# Fitting an antibody to a loop-rich site on Q58428

A site built mostly from loops poses a mixed chemical problem. On the target here, the protein with UniProt accession Q58428, exposed backbone groups and charged side chains lie among prolines and aromatic rings. A binder has to cover the nonpolar surfaces while offering new partners to polar groups that lose their water.

The target sequence: SGGKDINYIEVNYEIKKGSLFPPGFVDCNENISYNDEVVLIKDDTFLGIGRALMSGFEMKKAKHGALVNIRNVKS

The starting antibody Fv: VH: QITLKESGPTLVKPTQTLTLTCSFSGFSLTTSGMGVGWIRQPPGKALEWLALIDWDDDKYHTTSLKTRLTISKDTSKNQVVLTMTNMDPVDTATYYCAREYYDFYSGSDAFDIWGQGTTVTVSS VL: ELVLTQPPSVSAAPGQKVTISCSGSSSNIENNYVSWYQQLPGTAPKLLIYDNNKRPSGIPDRFSGSKSGTSATLGITGLQTGDEADYYCGTWDSWKRAYVFGGGTELTVL

In silico complex, binder last:
């Protein structure tokens, strides 16, 4: 399927388990809902899985607070 | 030295609009990571966060009072203004302004310097 | 209505140790940095701990903070009568897009 249909979140760094904050965020699927499972990518490469702490629409505007609870990181 | 001071009326009548001003010195709201928030505390009760305005002019309000609160800033005067409409006796509280220090790089967030507070009584 | 849960009161004798808990959720305590505030009687709150476990300048090391999962803990050792105060945890809540405090804990030094 197309990448735009996936609950993707694009980041600018190599992630670790923990929290994604706004400085590490690049872009995402706006249609992500709170508590959705999301895939974290960098340069089209899968990095791991997390849970959304807000909607994708809100992630694109957020300056405060964690965006994603990063649960699993590809080893 | 960083200081903040609240000013405004100490007595308002129900249904009136409260306007509070936070005047601060020792920092600027043009600096990345700086913000000013408002917190209130009814007599004998817990702290309640109300609103925040940051260096980018982004504004945040507690959900339950969002339709009653307006927050704005005048960076040239080092002032932040909170307006709260339709005051009620349950809004009687001490109102504090405090500096929010946000580390943009880490996402760290705290209210590190507080004003002394101003007590507002809402009574007919 | 409180998002963060604290015990209403704790007490201990001078020289002893106490801990104060703060319970929340994944949208606040688990994924965001926790701060603690001390409010001495008749005064404004003061930042005591930030970034879960760091002390601002001037705060003695007998005050400590920690976090595990959705819970944070303030520790105070070597209790002094001057520590009698209300203590509040606070953190950002990502879902509500708002800052949230705990209900506060009254510390009595007997």
């Amino acid at each position: 399927s197309g990448g735009k249909d996936i609950n993707y979140i694009e980041v600018n760094y190599e992630i670790k388990k923990g929290s994604l904050f706004p400085p590490g965020f690049v872009d995402c699927n706006e249609n992500i809902s709170y508590n959705d499972e999301v895939v974290l990518i960098k340069d089209d490469t899968f990095l791991g899985i997390g849970r959304a702490l807000m909607s994708g629409f809100e992630m694109k505007k957020a300056k405060h607070g964690a965006l994603v609870n990063i649960r699993n990181v590809k080893s | 030295q960083i200081t903040l001071k609240e000013s405004g009326p100490t007595l308002v009548k129900p249904t009136q609009t409260l306007t509070l001003t936070c005047s601060f010195s020792g920092f600027s709201l043009t600096t990345s990571g700086m913000g000013v928030g408002w917190i209130r505390q009814p007599p004998g009760k817990a702290l309640e966060w109300l609103a925040l305005i940051d260096w980018d002019d982004d504004k945040y309000h507690t959900t339950s009072l969002k339709t009653r609160l307006t927050i704005s800033k005048d960076t040239s005067k080092n002032q932040v203004v909170l307006t709260m409409t339709n005051m009620d006796p349950v809004d009687t509280a001490t109102y504090y302004c405090a500096r929010e220090y946000y580390d943009f790089y880490s996402g760290s967030d705290a209210f590190d310097i507080w004003g002394q507070g101003t007590t507002v009584t809402v009574s007919s | 209505e409180l998002v963060l849960t604290q015990p209403p009161s704790v007490s201990a004798a001078p020289g002893q140790k106490v801990t104060i808990s703060c319970s929340g959720s994944s949208s606040n305590i688990e994924n965001n940095y926790v701060s603690w505030y001390q409010q001495l009687p008749g005064t404004a709150p003061k930042l005591l701990i930030y970034d879960n476990n760091k002390r601002p300048s001037g705060i003695p090391d007998r005050f400590s903070g920690s976090k595990s999962g959705t819970s944070a803990t303030l520790g105070i050792t070597g209790l002094q009568t001057g520590d009698e105060a209300d203590y509040y945890c606070g953190t950002w809540d990502s879902w509500k897009r708002a800052y949230v405090f705990g209900g506060g804990t009254e510390l009595t030094v007997l």

Every structure and effect below is computed rather than measured, with each outcome resting on how a predictive model rates the interface. HC and LC mark the antibody's heavy and light chains, and numbering is sequential along each chain rather than following an antibody scheme.

## CDR-H2 and CDR-L1

The first mutant, HC D58Y/Y60E with LC Y33L, is predicted to bind about as well as the starting design, which is retained. HC D58 forms a salt bridge with target K63, whereas the tyrosine rests against target K63 and H64. HC Y60E gives up a hydrogen bond and packing with target H64, and LC Y33L loses contact with target F21. Target H64 also parts from HC D54 but gains a hydrogen bond from HC D109, so the new contacts may offset the losses.

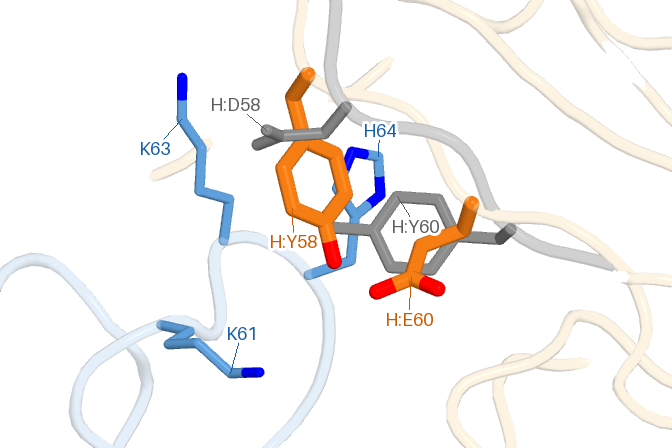
HC D58Y/Y60E beside target K61, K63 and H64, with old side chains in gray, new ones in orange and target residues in blue. Only one of the repeated predictions is pictured each time, with dashes for its possible hydrogen bonds; a bond that most other predictions lack is treated as absent in the text.

LC N31L/Y33L, in CDR-L1, is predicted to diminish binding and is dropped. LC N31 makes hydrogen bonds to target S19 through both backbone and side chain. Leucine keeps the backbone bond and the packing against target L53 and N69, but has no amide to supply the other bond. LC L33 still touches target F21 here. Elsewhere, the heavy chain gains contacts with target K63 and P23, while HC Y60 and E100 lose their hydrogen bonds to target H64. The missing amide is a plausible cause, though this mutant does not isolate it.

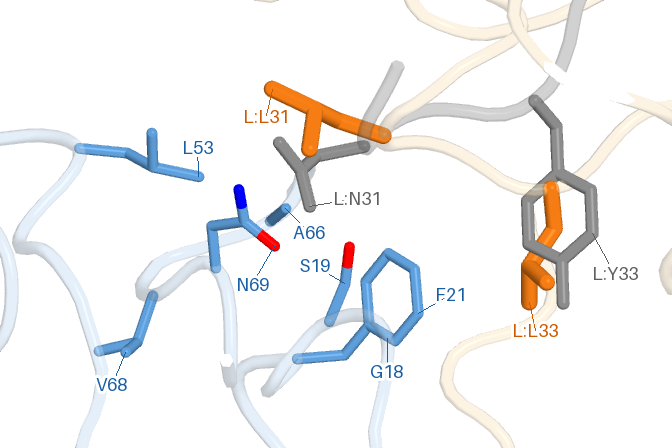
LC N31L/Y33L with nearby target residues, including S19, F21, L53 and N69.

## Aromatic side chains of CDR-H2, CDR-H3 and CDR-L3

With HC W55F/Y105W and LC W95Y, predicted binding is stronger, and this mutant becomes the best design so far. HC Y105 only grazes target P23, while the larger tryptophan settles against it, a common pairing of aromatic and proline rings. LC Y95 preserves the contact with target Y34, and HC W55F removes a marginal one with target H64. HC D109 gains a hydrogen bond to target H64 as HC Y60 loses one, and HC Y102 moves its hydrogen bond from the backbone of target K63 to that of G65. No single replacement can be credited.

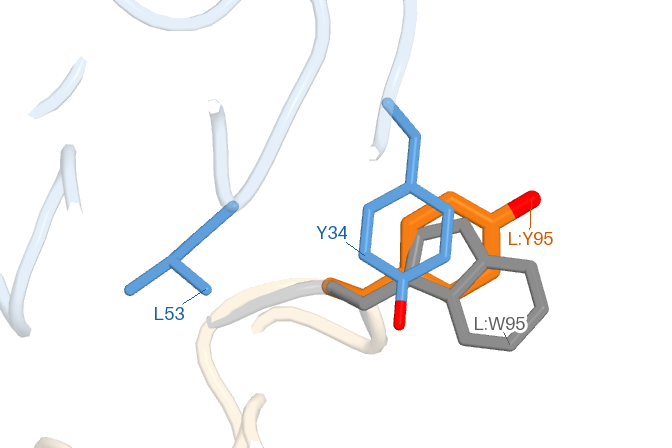
LC W95Y beside target Y34 and L53.

HC F55Y/D109H leaves predicted binding essentially unchanged and is not kept. Neither ring at HC 55 holds a contact with the target. HC H109 merely brushes target H64, where the aspartate makes a hydrogen bond, but HC Y60 recovers its own bond to that histidine. A histidine can donate or accept hydrogen bonds, which may help it switch partners.

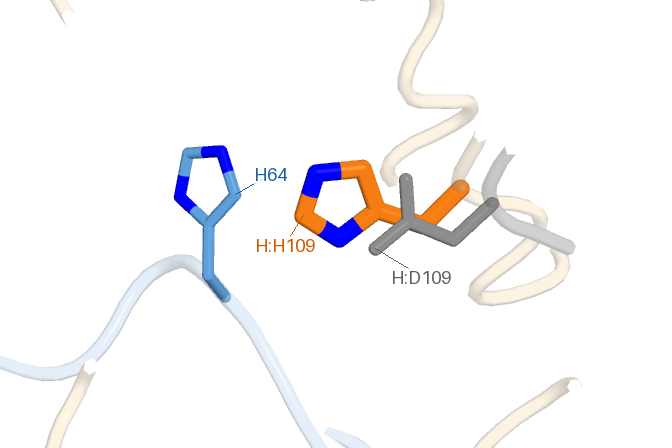
HC D109H beside target H64.

HC F55H alone is computed to be neutral, so phenylalanine stays. Neither side chain engages the target consistently, which probably explains why a more polar ring matters so little.

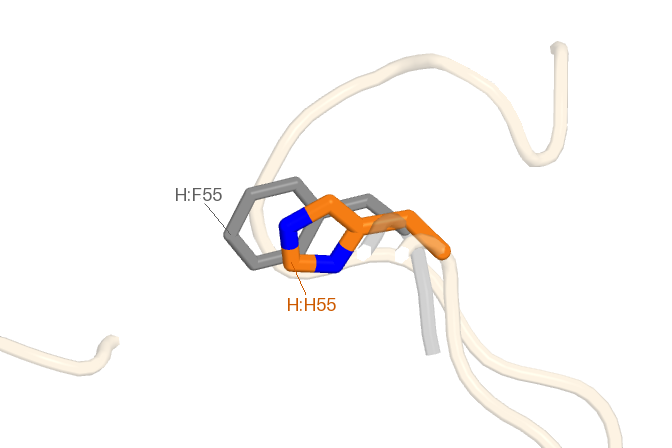
HC F55H, with no target residue close enough to be drawn.

HC F104Y/W105Y with LC A98G is predicted to stabilize the complex, and all three replacements are carried forward. Beforehand, HC F104 only skims target F21, P23 and K63. As tyrosine it lies against target P22, P23 and K63, perhaps because a hydroxyl suits a ring near both prolines and a lysine. HC 105, back to tyrosine, keeps its contact with target P23, so tryptophan is not required for it. LC 98 has no lasting target contact in either form, but LC N31 and R97 gain packing against target S19 and E58, respectively. Better coverage of the prolines is a reasonable explanation, although the glycine could contribute by altering the shape of CDR-L3.

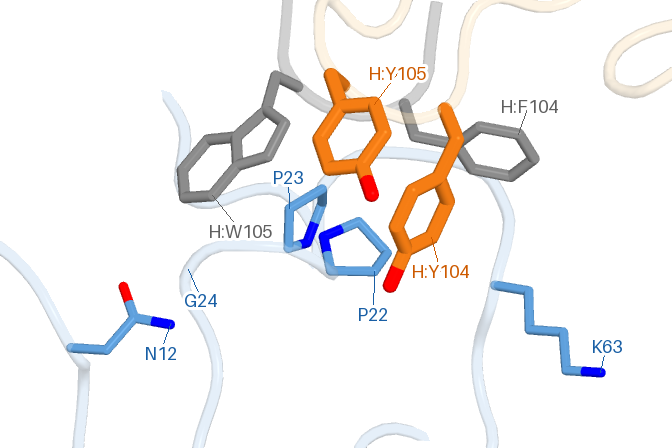
HC F104Y/W105Y with nearby target residues, including P22, P23 and K63.

## Charged light-chain positions and the periphery

For LC R97K, the predicted effect is negligible, and arginine is retained. Arginine both lies against target E58 and forms a salt bridge with it, while lysine keeps only the salt bridge. The shared positive charge seems sufficient. HC E100 also loses its hydrogen bond to target H64, without evident cost.

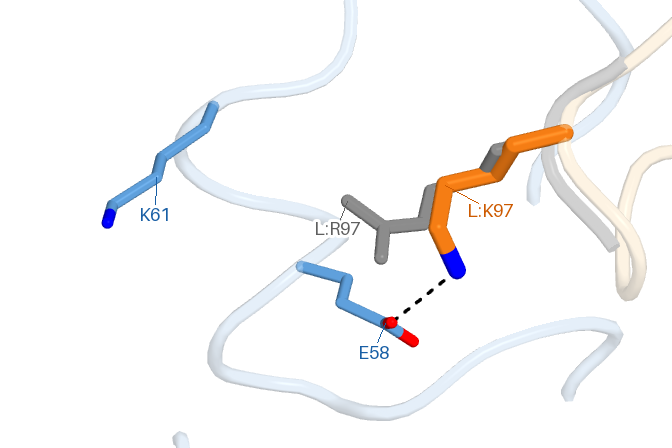
LC R97K beside target E58 and K61.

Next door, LC K96R makes little difference to predicted binding and is set aside. Neither basic side chain finds a steady partner on the target. Again the bond between HC E100 and target H64 disappears.

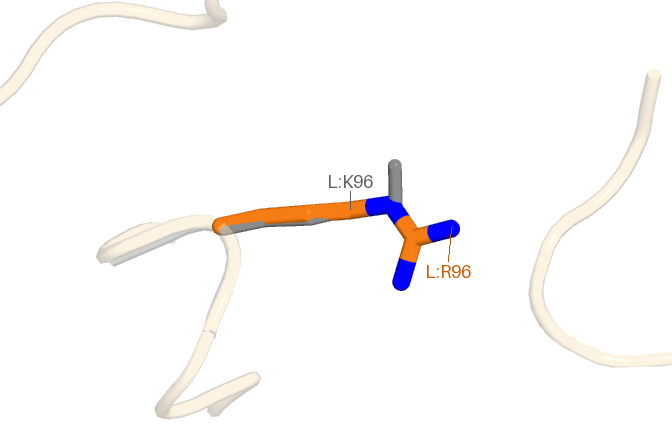
LC K96R, with no target residue near enough to appear.

Combining HC F55Y with LC E30D/K96R is predicted to leave the complex about as stable as the best design so far, which stands. Glutamate and aspartate at LC 30 both make only glancing contact with target N69, and the other two positions stay disengaged.

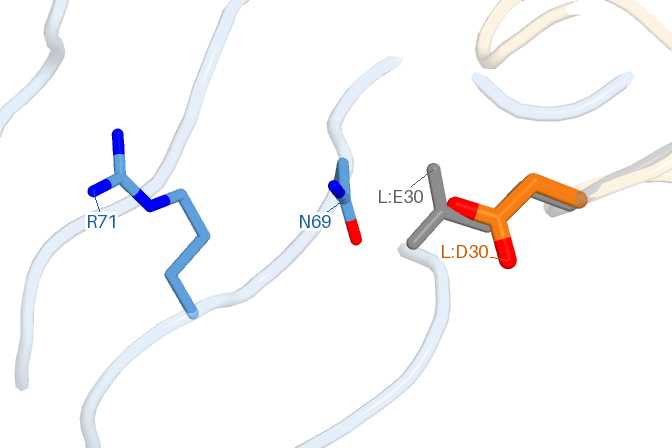
LC E30D beside target N69 and R71.

HC F55Y/A110Y with LC K96R is predicted to boost binding slightly, making this the best design so far. None of these positions touches the target steadily before or after, and HC E100 loses its bond to target H64, so the contacts do not explain the gain. HC A110Y is the only replacement not already seen in a neutral mutant and might influence the shape of CDR-H3, but it is not tested alone.

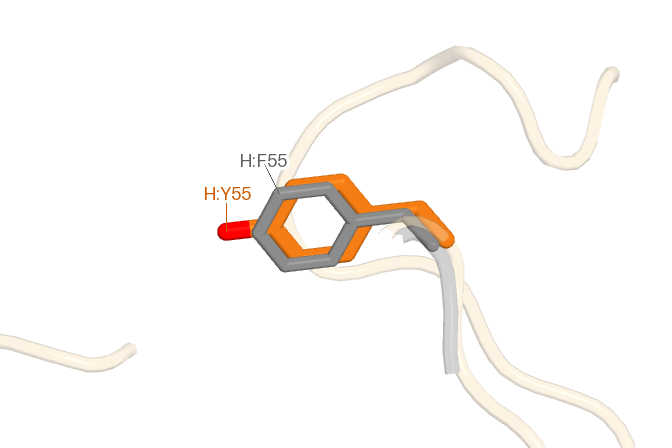
HC F55Y, with no target residue within drawing range.

## Along the target backbone at G65 and A66

HC Y102W/Y110A with LC G98A is computed to be unfavorable and is discarded. HC Y102 sits against target H64 and hydrogen-bonds to the backbone of target G65. Tryptophan contacts target K63 and H64 but loses that bond, presumably because its ring NH cannot stand in for the hydroxyl. Target H64 also trades its hydrogen bond with HC D109 for one with HC E100. The other two replacements undo parts of earlier favorable mutants, so the blame may be shared.

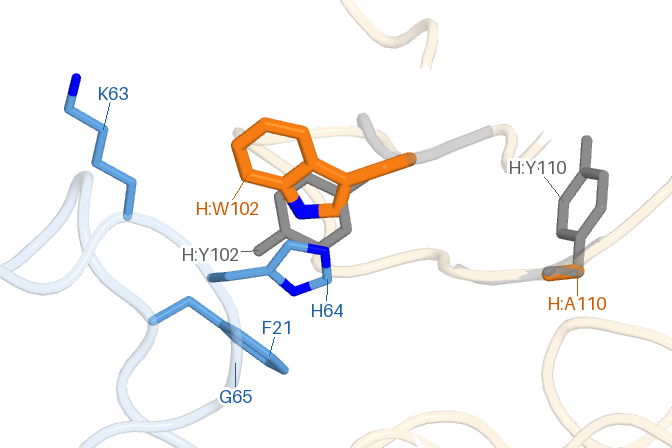
HC Y102W/Y110A beside target F21, K63, H64 and G65.

LC S94F is predicted to destabilize the complex severely, and serine stays. LC S94 hydrogen-bonds to the backbone of target A66. With phenylalanine, the antibody cannot be placed reliably on the target, so there are no new contacts to interpret. The likely reason is that a bulky ring both removes the hydrogen bond and crowds a spot where the two proteins approach closely.

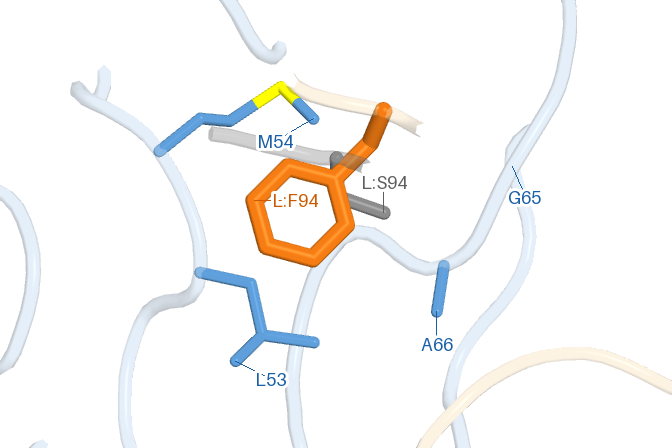
LC S94F with target L53, M54, G65 and A66.

## The middle and base of CDR-H3

Predicted binding holds level with HC Y105M, which is not adopted. Methionine covers target P23 as tyrosine does, while HC Y102 gains a hydrogen bond to the backbone of target K63 and HC Y60 slips off target H64. Since tyrosine, tryptophan and methionine can all reach the proline, nonpolar surface appears more relevant here than aromaticity.

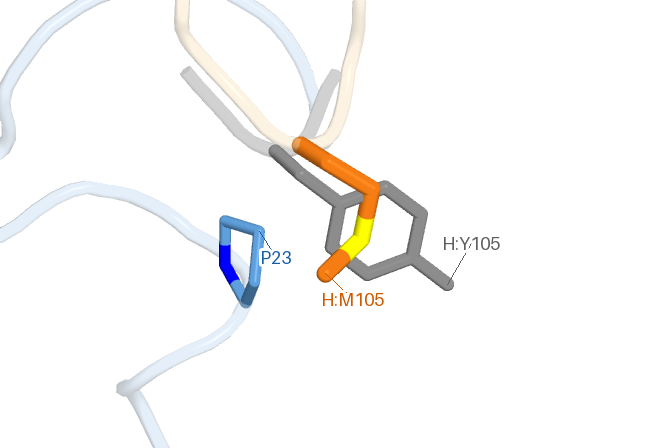
HC Y105M beside target P23.

HC I113Y has no appreciable predicted effect and is also left out. At the base of CDR-H3, neither side chain makes a persistent target contact.

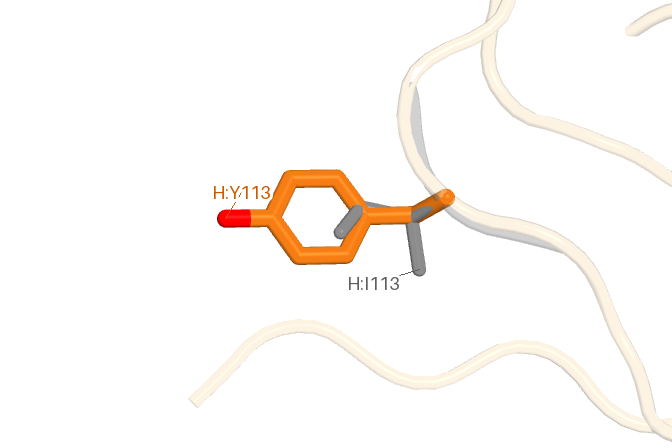
HC I113Y, with no target residue close enough to be shown.

## The whole interface

The best design overall carries HC W55Y/F104Y/A110Y and LC W95Y/K96R/A98G. Its predicted binding is much stronger than that of the starting design, and its interface is modelled with confidence.

Its sequence: VH: QITLKESGPTLVKPTQTLTLTCSFSGFSLTTSGMGVGWIRQPPGKALEWLALIDYDDDKYHTTSLKTRLTISKDTSKNQVVLTMTNMDPVDTATYYCAREYYDYYSGSDYFDIWGQGTTVTVSS VL: ELVLTQPPSVSAAPGQKVTISCSGSSSNIENNYVSWYQQLPGTAPKLLIYDNNKRPSGIPDRFSGSKSGTSATLGITGLQTGDEADYYCGTWDSYRRGYVFGGGTELTVL

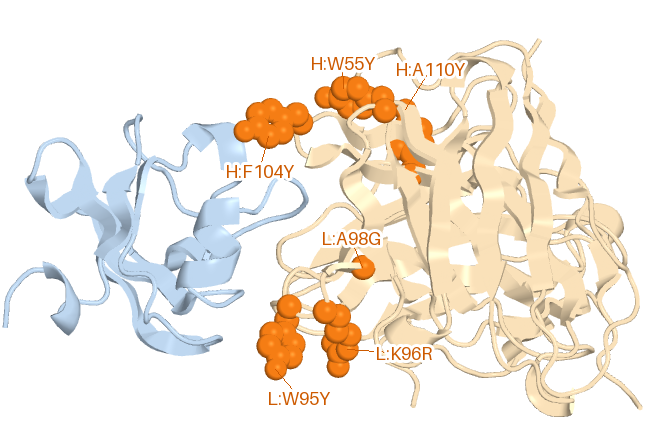
The final complex, with the target in pale blue, the antibody in pale orange and side chains that differ from the start as orange spheres.

## What this target wants from a binder

The predictions favor polar side chains that meet the target's loops closely. The clearest case is the small hydroxyl of LC S94, which joins LC N32 in bonding to the backbone of target A66. Tyrosine at HC 102, reaching target G65, and asparagine at LC 31, reaching target S19, also appear preferred, though that evidence comes from combined replacements.

Around these, the favored design places tyrosines HC Y104 and Y105 over the target's prolines, LC Y95 against target Y34, and the rings of HC Y60 and LC W92 against target H64, whose hydrogen-bond partner can vary. Acidic HC D56 and D58 meet target K63, and either arginine or lysine at LC 97 pairs with target E58. HC 105 also accepts methionine, while HC 55, HC 113 and LC 96 tolerate the replacements tried.

Above all, the predictions argue against a bulky nonpolar ring at LC 94. More tentatively, they disfavor trading the hydrogen bonds of LC N31 or HC Y102 for extra hydrophobic surface.